# Substitutions in a helical minibinder against an unannotated bacterial protein

Target protein, possibly a single domain: MTPTAENPPSNDDTLRPLGEAGTGERRPWGEFVILDDGPAAKVKRITVEPGQRLSYQSHDKRSEHWIVVEGTAIVTLNDVDHTVPAGRTIEIPVHTKHRVRNDSTAPVVFIEVQTGTYFGEDDIVRYEDDYGRAGS

Starting binder, 64 residues: RRSPAERRRMRRAERRFRREMRRAGPREFAEMLRRMSDEDIVAFVKYIRAGGAFDEFNERFLAQ

Folding the sequences together gives this model.
Amino acid sequence: MTPTAENPPSNDDTLRPLGEAGTGERRPWGEFVILDDGPAAKVKRITVEPGQRLSYQSHDKRSEHWIVVEGTAIVTLNDVDHTVPAGRTIEIPVHTKHRVRNDSTAPVVFIEVQTGTYFGEDDIVRYEDDYGRAGS
Amino acid sequence: RRSPAERRRMRRAERRFRREMRRAGPREFAEMLRRMSDEDIVAFVKYIRAGGAFDEFNERFLAQ
């Protein structure tokens, strides 16, 4: 589903709500959609808009695997940058500081697979956040 | 428990995985992922996690 409130929108006059097939949220850097939430794993699709980055963060109760579908993600793990192009994956062990940024002019899309003992959105420590959420 | 439809999606995910492990590089794998519906992506992820194929998948596609 495309469009926008402030750009010349198509005259289809509908925007499909984010997360209609699953729960999702818009963020200033892009969006995520929860694709599956089970006891063994939680799966999200994450889109990072051109020039944006997520908070620098860690989790205490989960590890993550990211599978890049589109674009090239620059992934920082414990202050070391890794270039992860489409078709490649990267592992983020529990307690690892991590951040993704999109240095390009096209979206970056990846699948995030969470594994561990607890997948609540409150299991997060933010070290840096462009949008004022650090320290939560 | 999984429904019959979910089990069929898992068997399809397994066949897709085996095919990709025989021949795909990262570019071809990315193309496959871009064509998959969200439901097929979930089935694929569940297959590689639950089926014990995770180490083989990582060896092939993990960025270093």

The site lay mostly on the target's strands. It offered hydrophobic side chains (L35, V43, I67, V69, I111, V113), charged ones (D36, R45, E91) and accessible backbone around R88 and T89. The binder met it with helices 2, 3 and 4 and its C-terminal tail.

All structures and all effects on binding were computed, not measured. Each mutant was built on the baseline, the best design up to that point, and compared with it. Substituted residues always belong to the binder.

## F54->A/F61->Q

In helix 4, F54 lay against target H65, and F61 paired its backbone with target T89. The mutant scored far below the baseline and had no reliable pose. Glutamine can make the same backbone bond, so the loss of aromatic bulk at either position was the likelier cause.

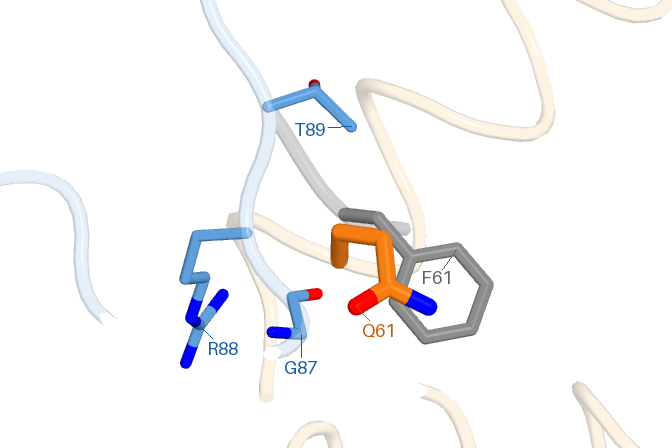
F61->Q near target G87, R88 and T89, with the old side chain gray, the new one orange and target residues blue. These views use one predicted model apiece and draw its polar contacts as dashes; the description keeps to bonds found in a majority of the models.

## R34->E/I41->T/K46->F

R34, in helix 2, hydrogen-bonded to the backbone of target V69. In helix 3, I41 contacted target I111 and K46 formed a salt bridge with target D36. The substitutions were predicted to impair binding severely, and the binder could not be placed with confidence. A reversed charge, a more polar core contact and a lost ion pair were all plausible causes.

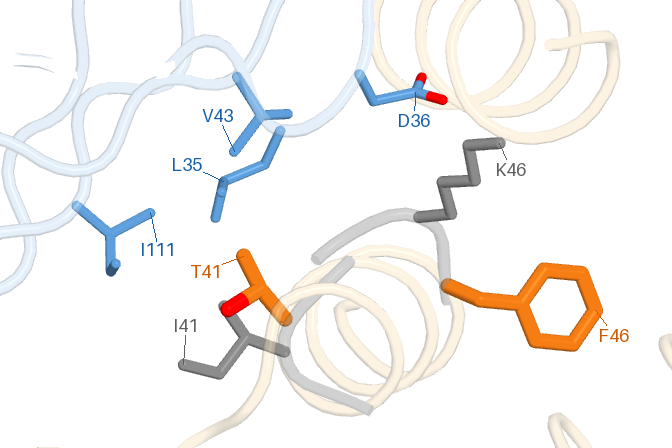
I41->T/K46->F overlaid on the earlier pose, with target L35, D36 and I111.

## V42->Y/R60->H

V42, in helix 3, rested on target L35 and D36, while R60, in helix 4, made a backbone hydrogen bond with target R88. The predicted effect was strongly negative. No dependable pose emerged; tyrosine may have been too large for valine's space, though histidine could also have contributed.

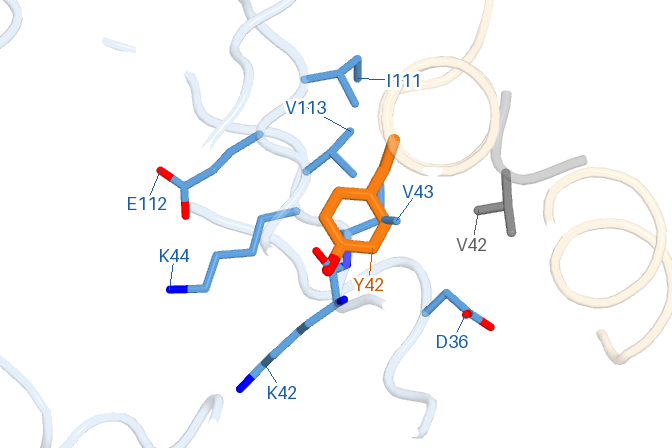
V42->Y overlaid on the earlier pose, with target D36, V43 and I111.

## F29->Y/V45->F/R49->K

F29, in helix 2, covered target I67 and G87. Along helix 3, V45 met target V113 and R49 met target T115. This mutant was predicted to destabilize the complex greatly, leaving its geometry uncertain. An added hydroxyl at 29 or a bulky ring at 45 might have disrupted close hydrophobic packing.

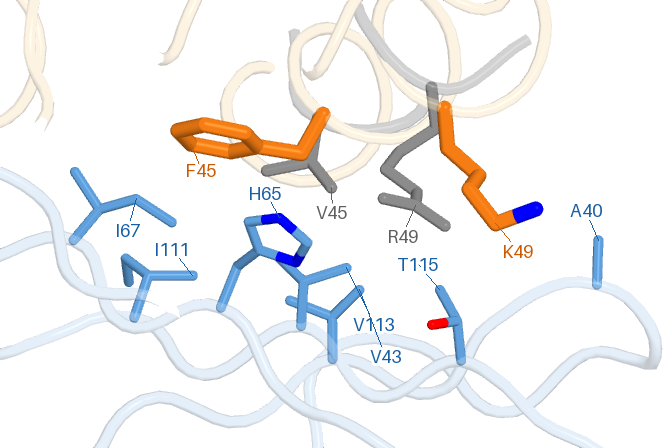
V45->F/R49->K near target V43, V113 and T115.

## R49->K/R60->K

R49 touched target T115, and R60 had its backbone bond with target R88. The mutant scored about level with the baseline and was not adopted. K49 contacted target A40, A41 and T115, and K60 kept the backbone bond. Lysine preserves the charge and much of the reach, and its apparent tolerance pointed to F29->Y or V45->F as the trouble in the preceding mutant.

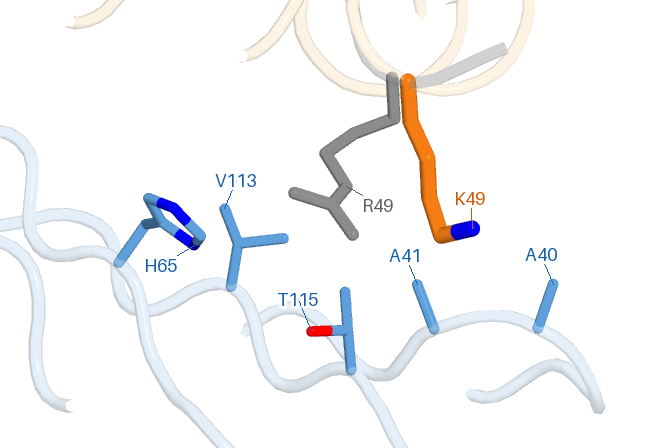
R49->K near target A40, A41 and T115.

## R49->L/F61->R

R49 reached target T115, and F61 was paired with the backbone of target T89. Predicted binding was badly impaired. L49 only grazed target A41, V113 and T115, and R61 only grazed target R88 and T89. The binder also lost the contact of F29 with target I67 and the hydrogen bonds of N58 to target E91 and R60 to target R88, although N58 gained one to target T89. The interface appeared to have loosened beyond the substituted positions.

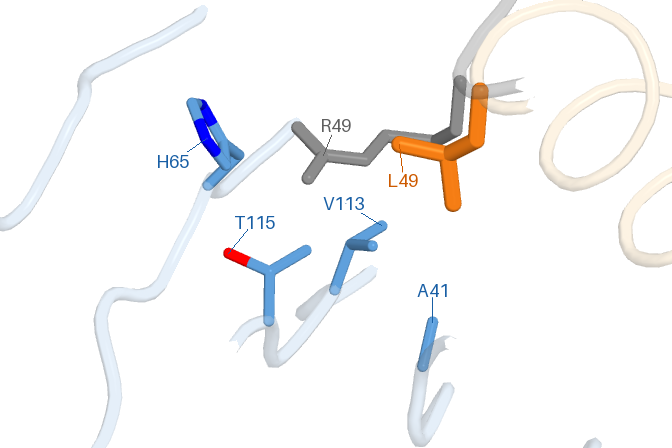
R49->L near target A41, V113 and T115.

## A53->G/F57->L/L62->R

A53, in a loop, had no lasting target contact. F57, in helix 4, lay on target T89, and L62, in the tail, on target I90 and E91. The combination was predicted to stabilize the complex and became the baseline.

G53 stayed clear of the target, while L57 touched target I67 and T89. R62 formed a salt bridge with target E91 and took over from R60 the backbone bond with target R88. Helix 3 gained contacts with target L35, V43 and A40. Placing a positive charge beside the glutamate was a plausible benefit, but no substitution was tested alone.

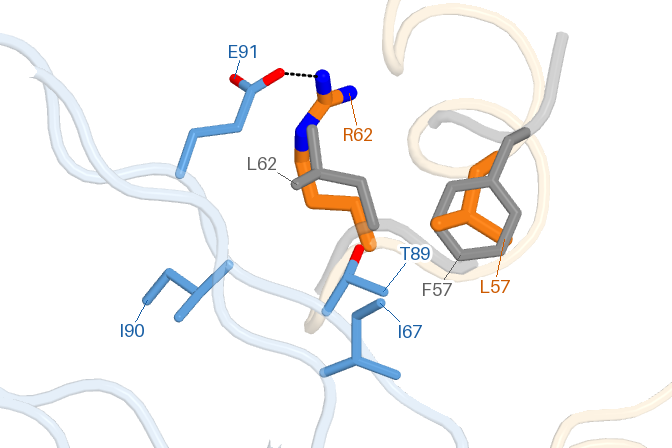
F57->L/L62->R near target I67, T89, I90 and E91.

## E20->V/A24->G

Neither E20, in helix 1, nor A24, in the following loop, touched the target consistently. The mutant scored far above the baseline, and both substitutions were carried forward.

The contacts did not explain this. Both new residues remained off the interface, R34 lost its hydrogen bond to target V69, and binder D55 came near the like charge of target E91. An effect on the binder's own fold was possible, since glycine permits turns that alanine resists.

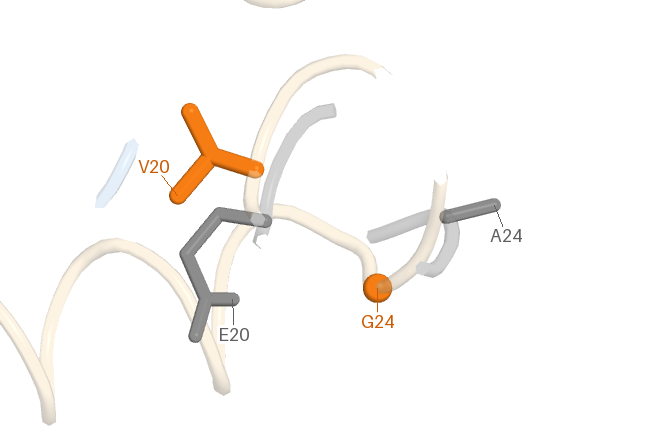
E20->V/A24->G, with no target residue close enough to be drawn.

## P26->A/I41->D

P26, in helix 2, sat against target G87 and R88, and I41 against target L35 and I111. The predicted effect was sharply negative, with no trustworthy pose. Burying aspartate among hydrophobic side chains would be costly, though losing proline's rigidity may also have mattered.

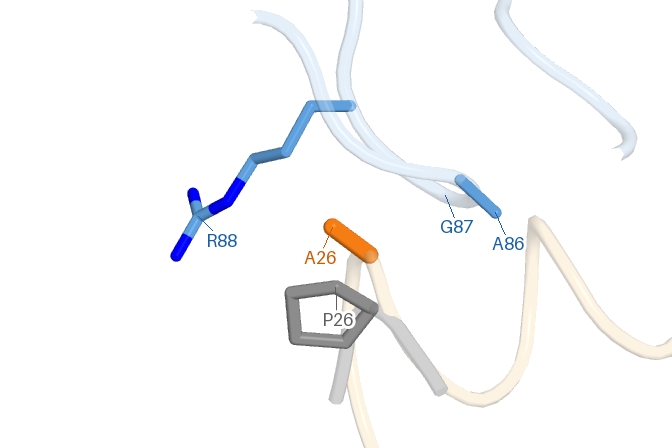
P26->A overlaid on the earlier pose, with target A86, G87 and R88.

## I41->S/V45->L/F54->M

I41 contacted target L35 and I111, V45 target V43 and V113, and F54 target H65 and V113. The mutant fell far below the baseline and could not be positioned reliably. Like threonine and aspartate before it, serine put a polar group at 41, consistent with a need for a hydrophobic residue there. The altered shapes at 45 and 54 could have added to the loss.

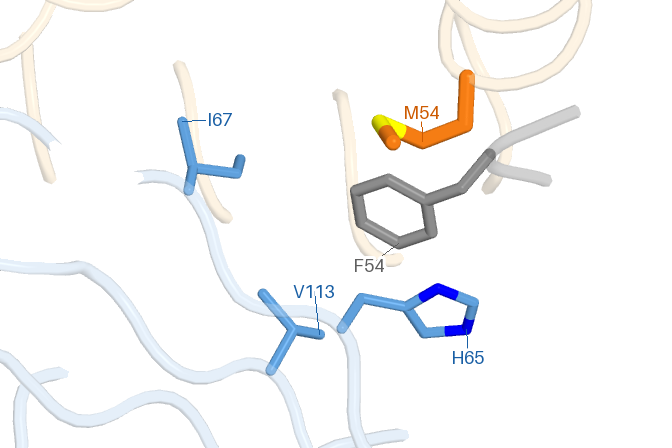
F54->M overlaid on the earlier pose, with target H65, I67 and V113.

## R49->I/F61->H/R62->F

In this baseline, R49 contacted target A40 and A41 and hydrogen-bonded to the A40 backbone. F61 paired with target T89, while R62 made backbone bonds with target R88 and T89 and a salt bridge with target E91. The substitutions were predicted to impair binding.

I49 and F62 merely brushed the target, and H61 made a backbone bond with target R88 instead. N58 lost its hold on target E91, and A63 left target V84. Replacing the arginines with nonpolar residues removed polar anchors, which probably contributed.

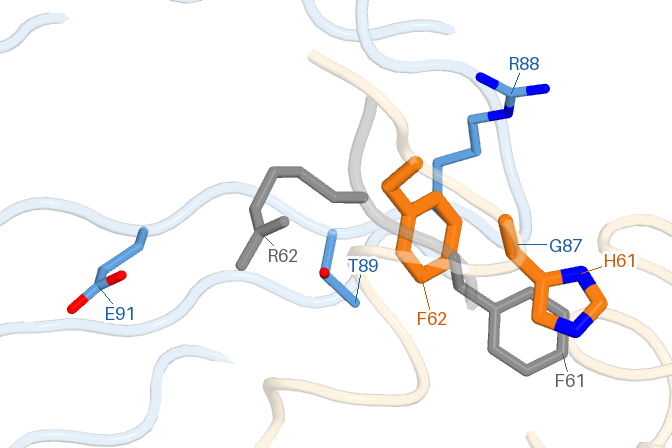
F61->H/R62->F near target R88, T89 and E91.

## L33->K/L57->H/A63->D

L33, in helix 2, leaned on target V69, and L57 now only lightly touched target I67 and T89. A63, in the tail, contacted target V84 and paired with the target T89 backbone. A large destabilization of the complex was predicted, and the pose was unresolved. Each substitution brought a polar or charged group to a nonpolar contact, where shedding water would probably go uncompensated.

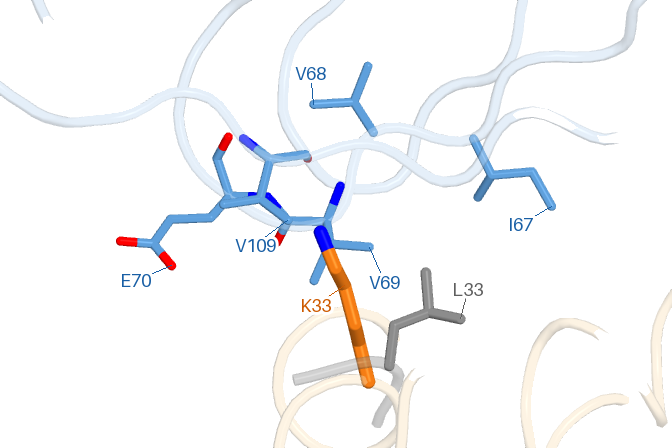
L33->K overlaid on the earlier pose, with target I67, V69 and E70.

## L33->A/R34->Y

These neighbors in helix 2 both rested on target V69. The mutant scored far below the baseline, without a credible binding mode. Alanine may have been too short to cover the valine, and a rigid tyrosine may have fitted less well than the flexible arginine.

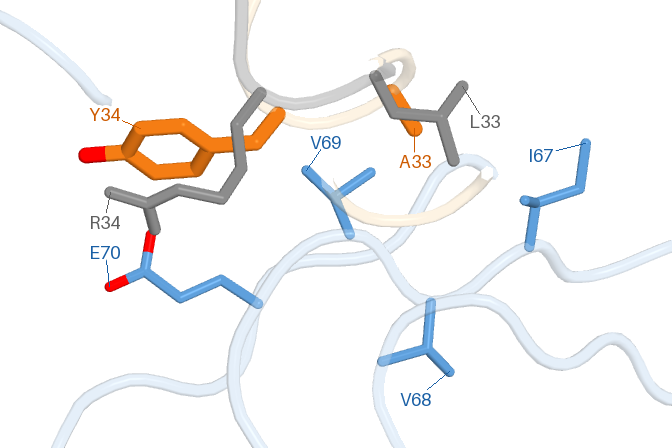
L33->A/R34->Y overlaid on the earlier pose, with target I67, V69 and E70.

## D38->M/N58->Q

D38, in helix 3, touched target L35 and formed a salt bridge with target R45. N58, in helix 4, hydrogen-bonded to target T89 and E91. The predicted effect was strongly negative, and no pose was well supported. Methionine could not pair with the arginine, and glutamine's extra carbon may have misplaced the amide.

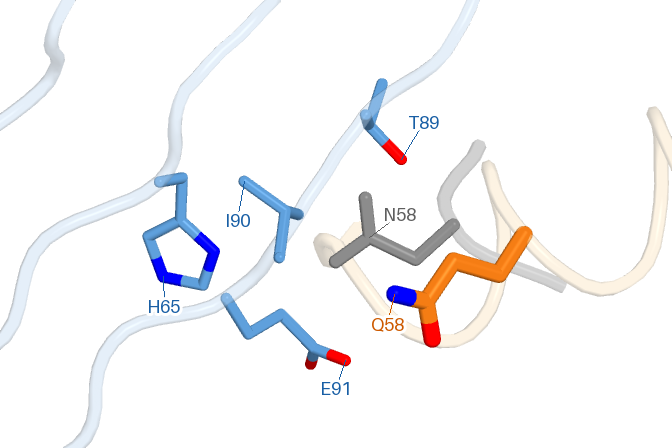
N58->Q overlaid on the earlier pose, with target H65, T89 and E91.

## A30->H/R49->Y/N58->P

A30, in helix 2, touched target A86. R49 was bonded to the target A40 backbone, and N58 to target T89 and E91. The mutant was predicted to destabilize the complex.

H30 retained target A86 and added a hydrogen bond to the target V69 backbone. Y49 hydrogen-bonded to target H65 and lay on target V113 and T115. However, P58 had no persistent contact, and R62 lost its salt bridge. The new bonds apparently did not offset the losses around target E91, and proline may also have distorted helix 4.

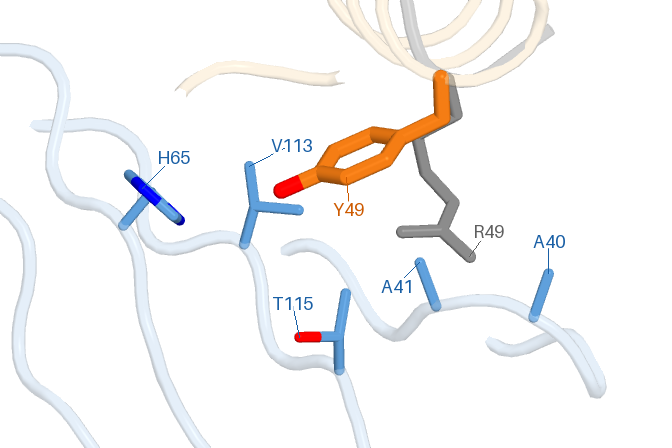
R49->Y near target A40, H65, V113 and T115.

## L33->V/K46->N/R49->K

L33 contacted target V69, K46 by now only skimmed target D36, and R49 engaged target A40 and A41. The mutant was predicted to impair binding severely. The binder shifted, none of the new residues held a contact, and R62 lost its backbone bond with target R88. Lysine at 49 had seemed tolerable on the starting design, which cast more suspicion on the other substitutions, particularly the shortening at 33.

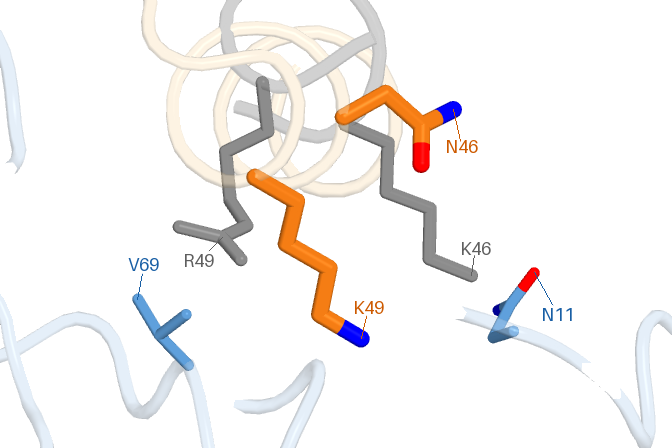
K46->N/R49->K with the old binder overlaid on the new pose, near target N11 and V69.

## F29->N/R49->Y

F29 covered target I67 and G87, and R49 contacted target A40 and A41. The mutant scored far below the baseline. In a displaced pose, N29 kept only target G87 and Y49 lay on target V113, while I41 left target L35 and N58 lost its bond to target E91. Tyrosine at 49 had accompanied a smaller decline earlier, so uncovering I67 was a plausible, though unisolated, cause.

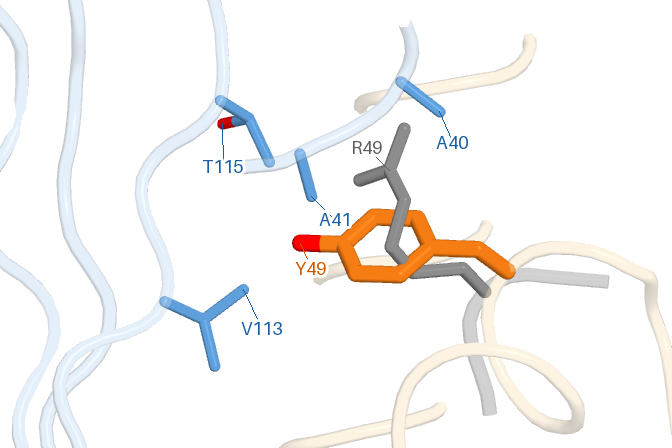
R49->Y near target A40, A41, V113 and T115.

## The best design and what the predictions favored

The best design carried E20->V/A24->G/A53->G/F57->L/L62->R. It scored far above the start, and its interface was predicted with confidence.

Final binder: RRSPAERRRMRRAERRFRRVMRRGGPREFAEMLRRMSDEDIVAFVKYIRAGGGFDELNERFRAQ

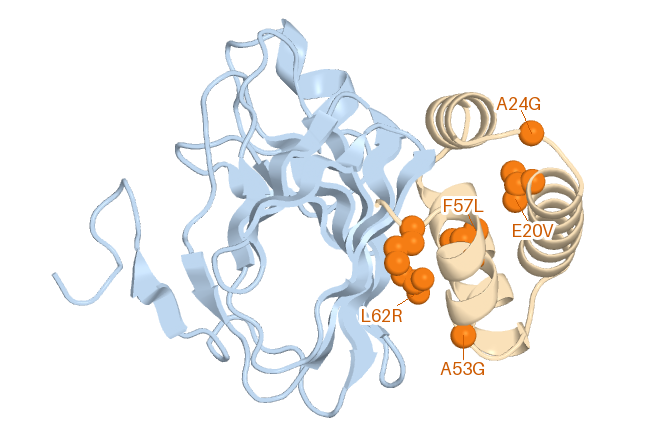
The final complex, with the target pale blue, the binder pale orange and side chains that differ from the start as orange spheres.

Every mutant combined substitutions, so the preferences at single positions remained inferences. The predictions favored a closely fitted hydrophobic center: binder F29 on target I67, L33 on target V69, I41 and V42 around target L35 and I111, V45 on target V43 and V113, and F54 on target H65 and V113. Every mutant that changed size or polarity at these positions scored far lower.

Around that center, they favored complementary polar groups: binder D38 opposite target R45, N58 bonding to target T89 and E91, and R62 paired with target E91. Position 49 appeared to suit a long, positively charged side chain near target A40. At the binder's end, F61 and the small A63 accompanied backbone pairing with target T89. The largest predicted gain came with V20 and G24, away from the interface.

The predictions argued against putting polar or charged groups on the hydrophobic patch, shortening L33, replacing V42 or V45 with aromatic rings, or giving up the partners of target R45 and E91.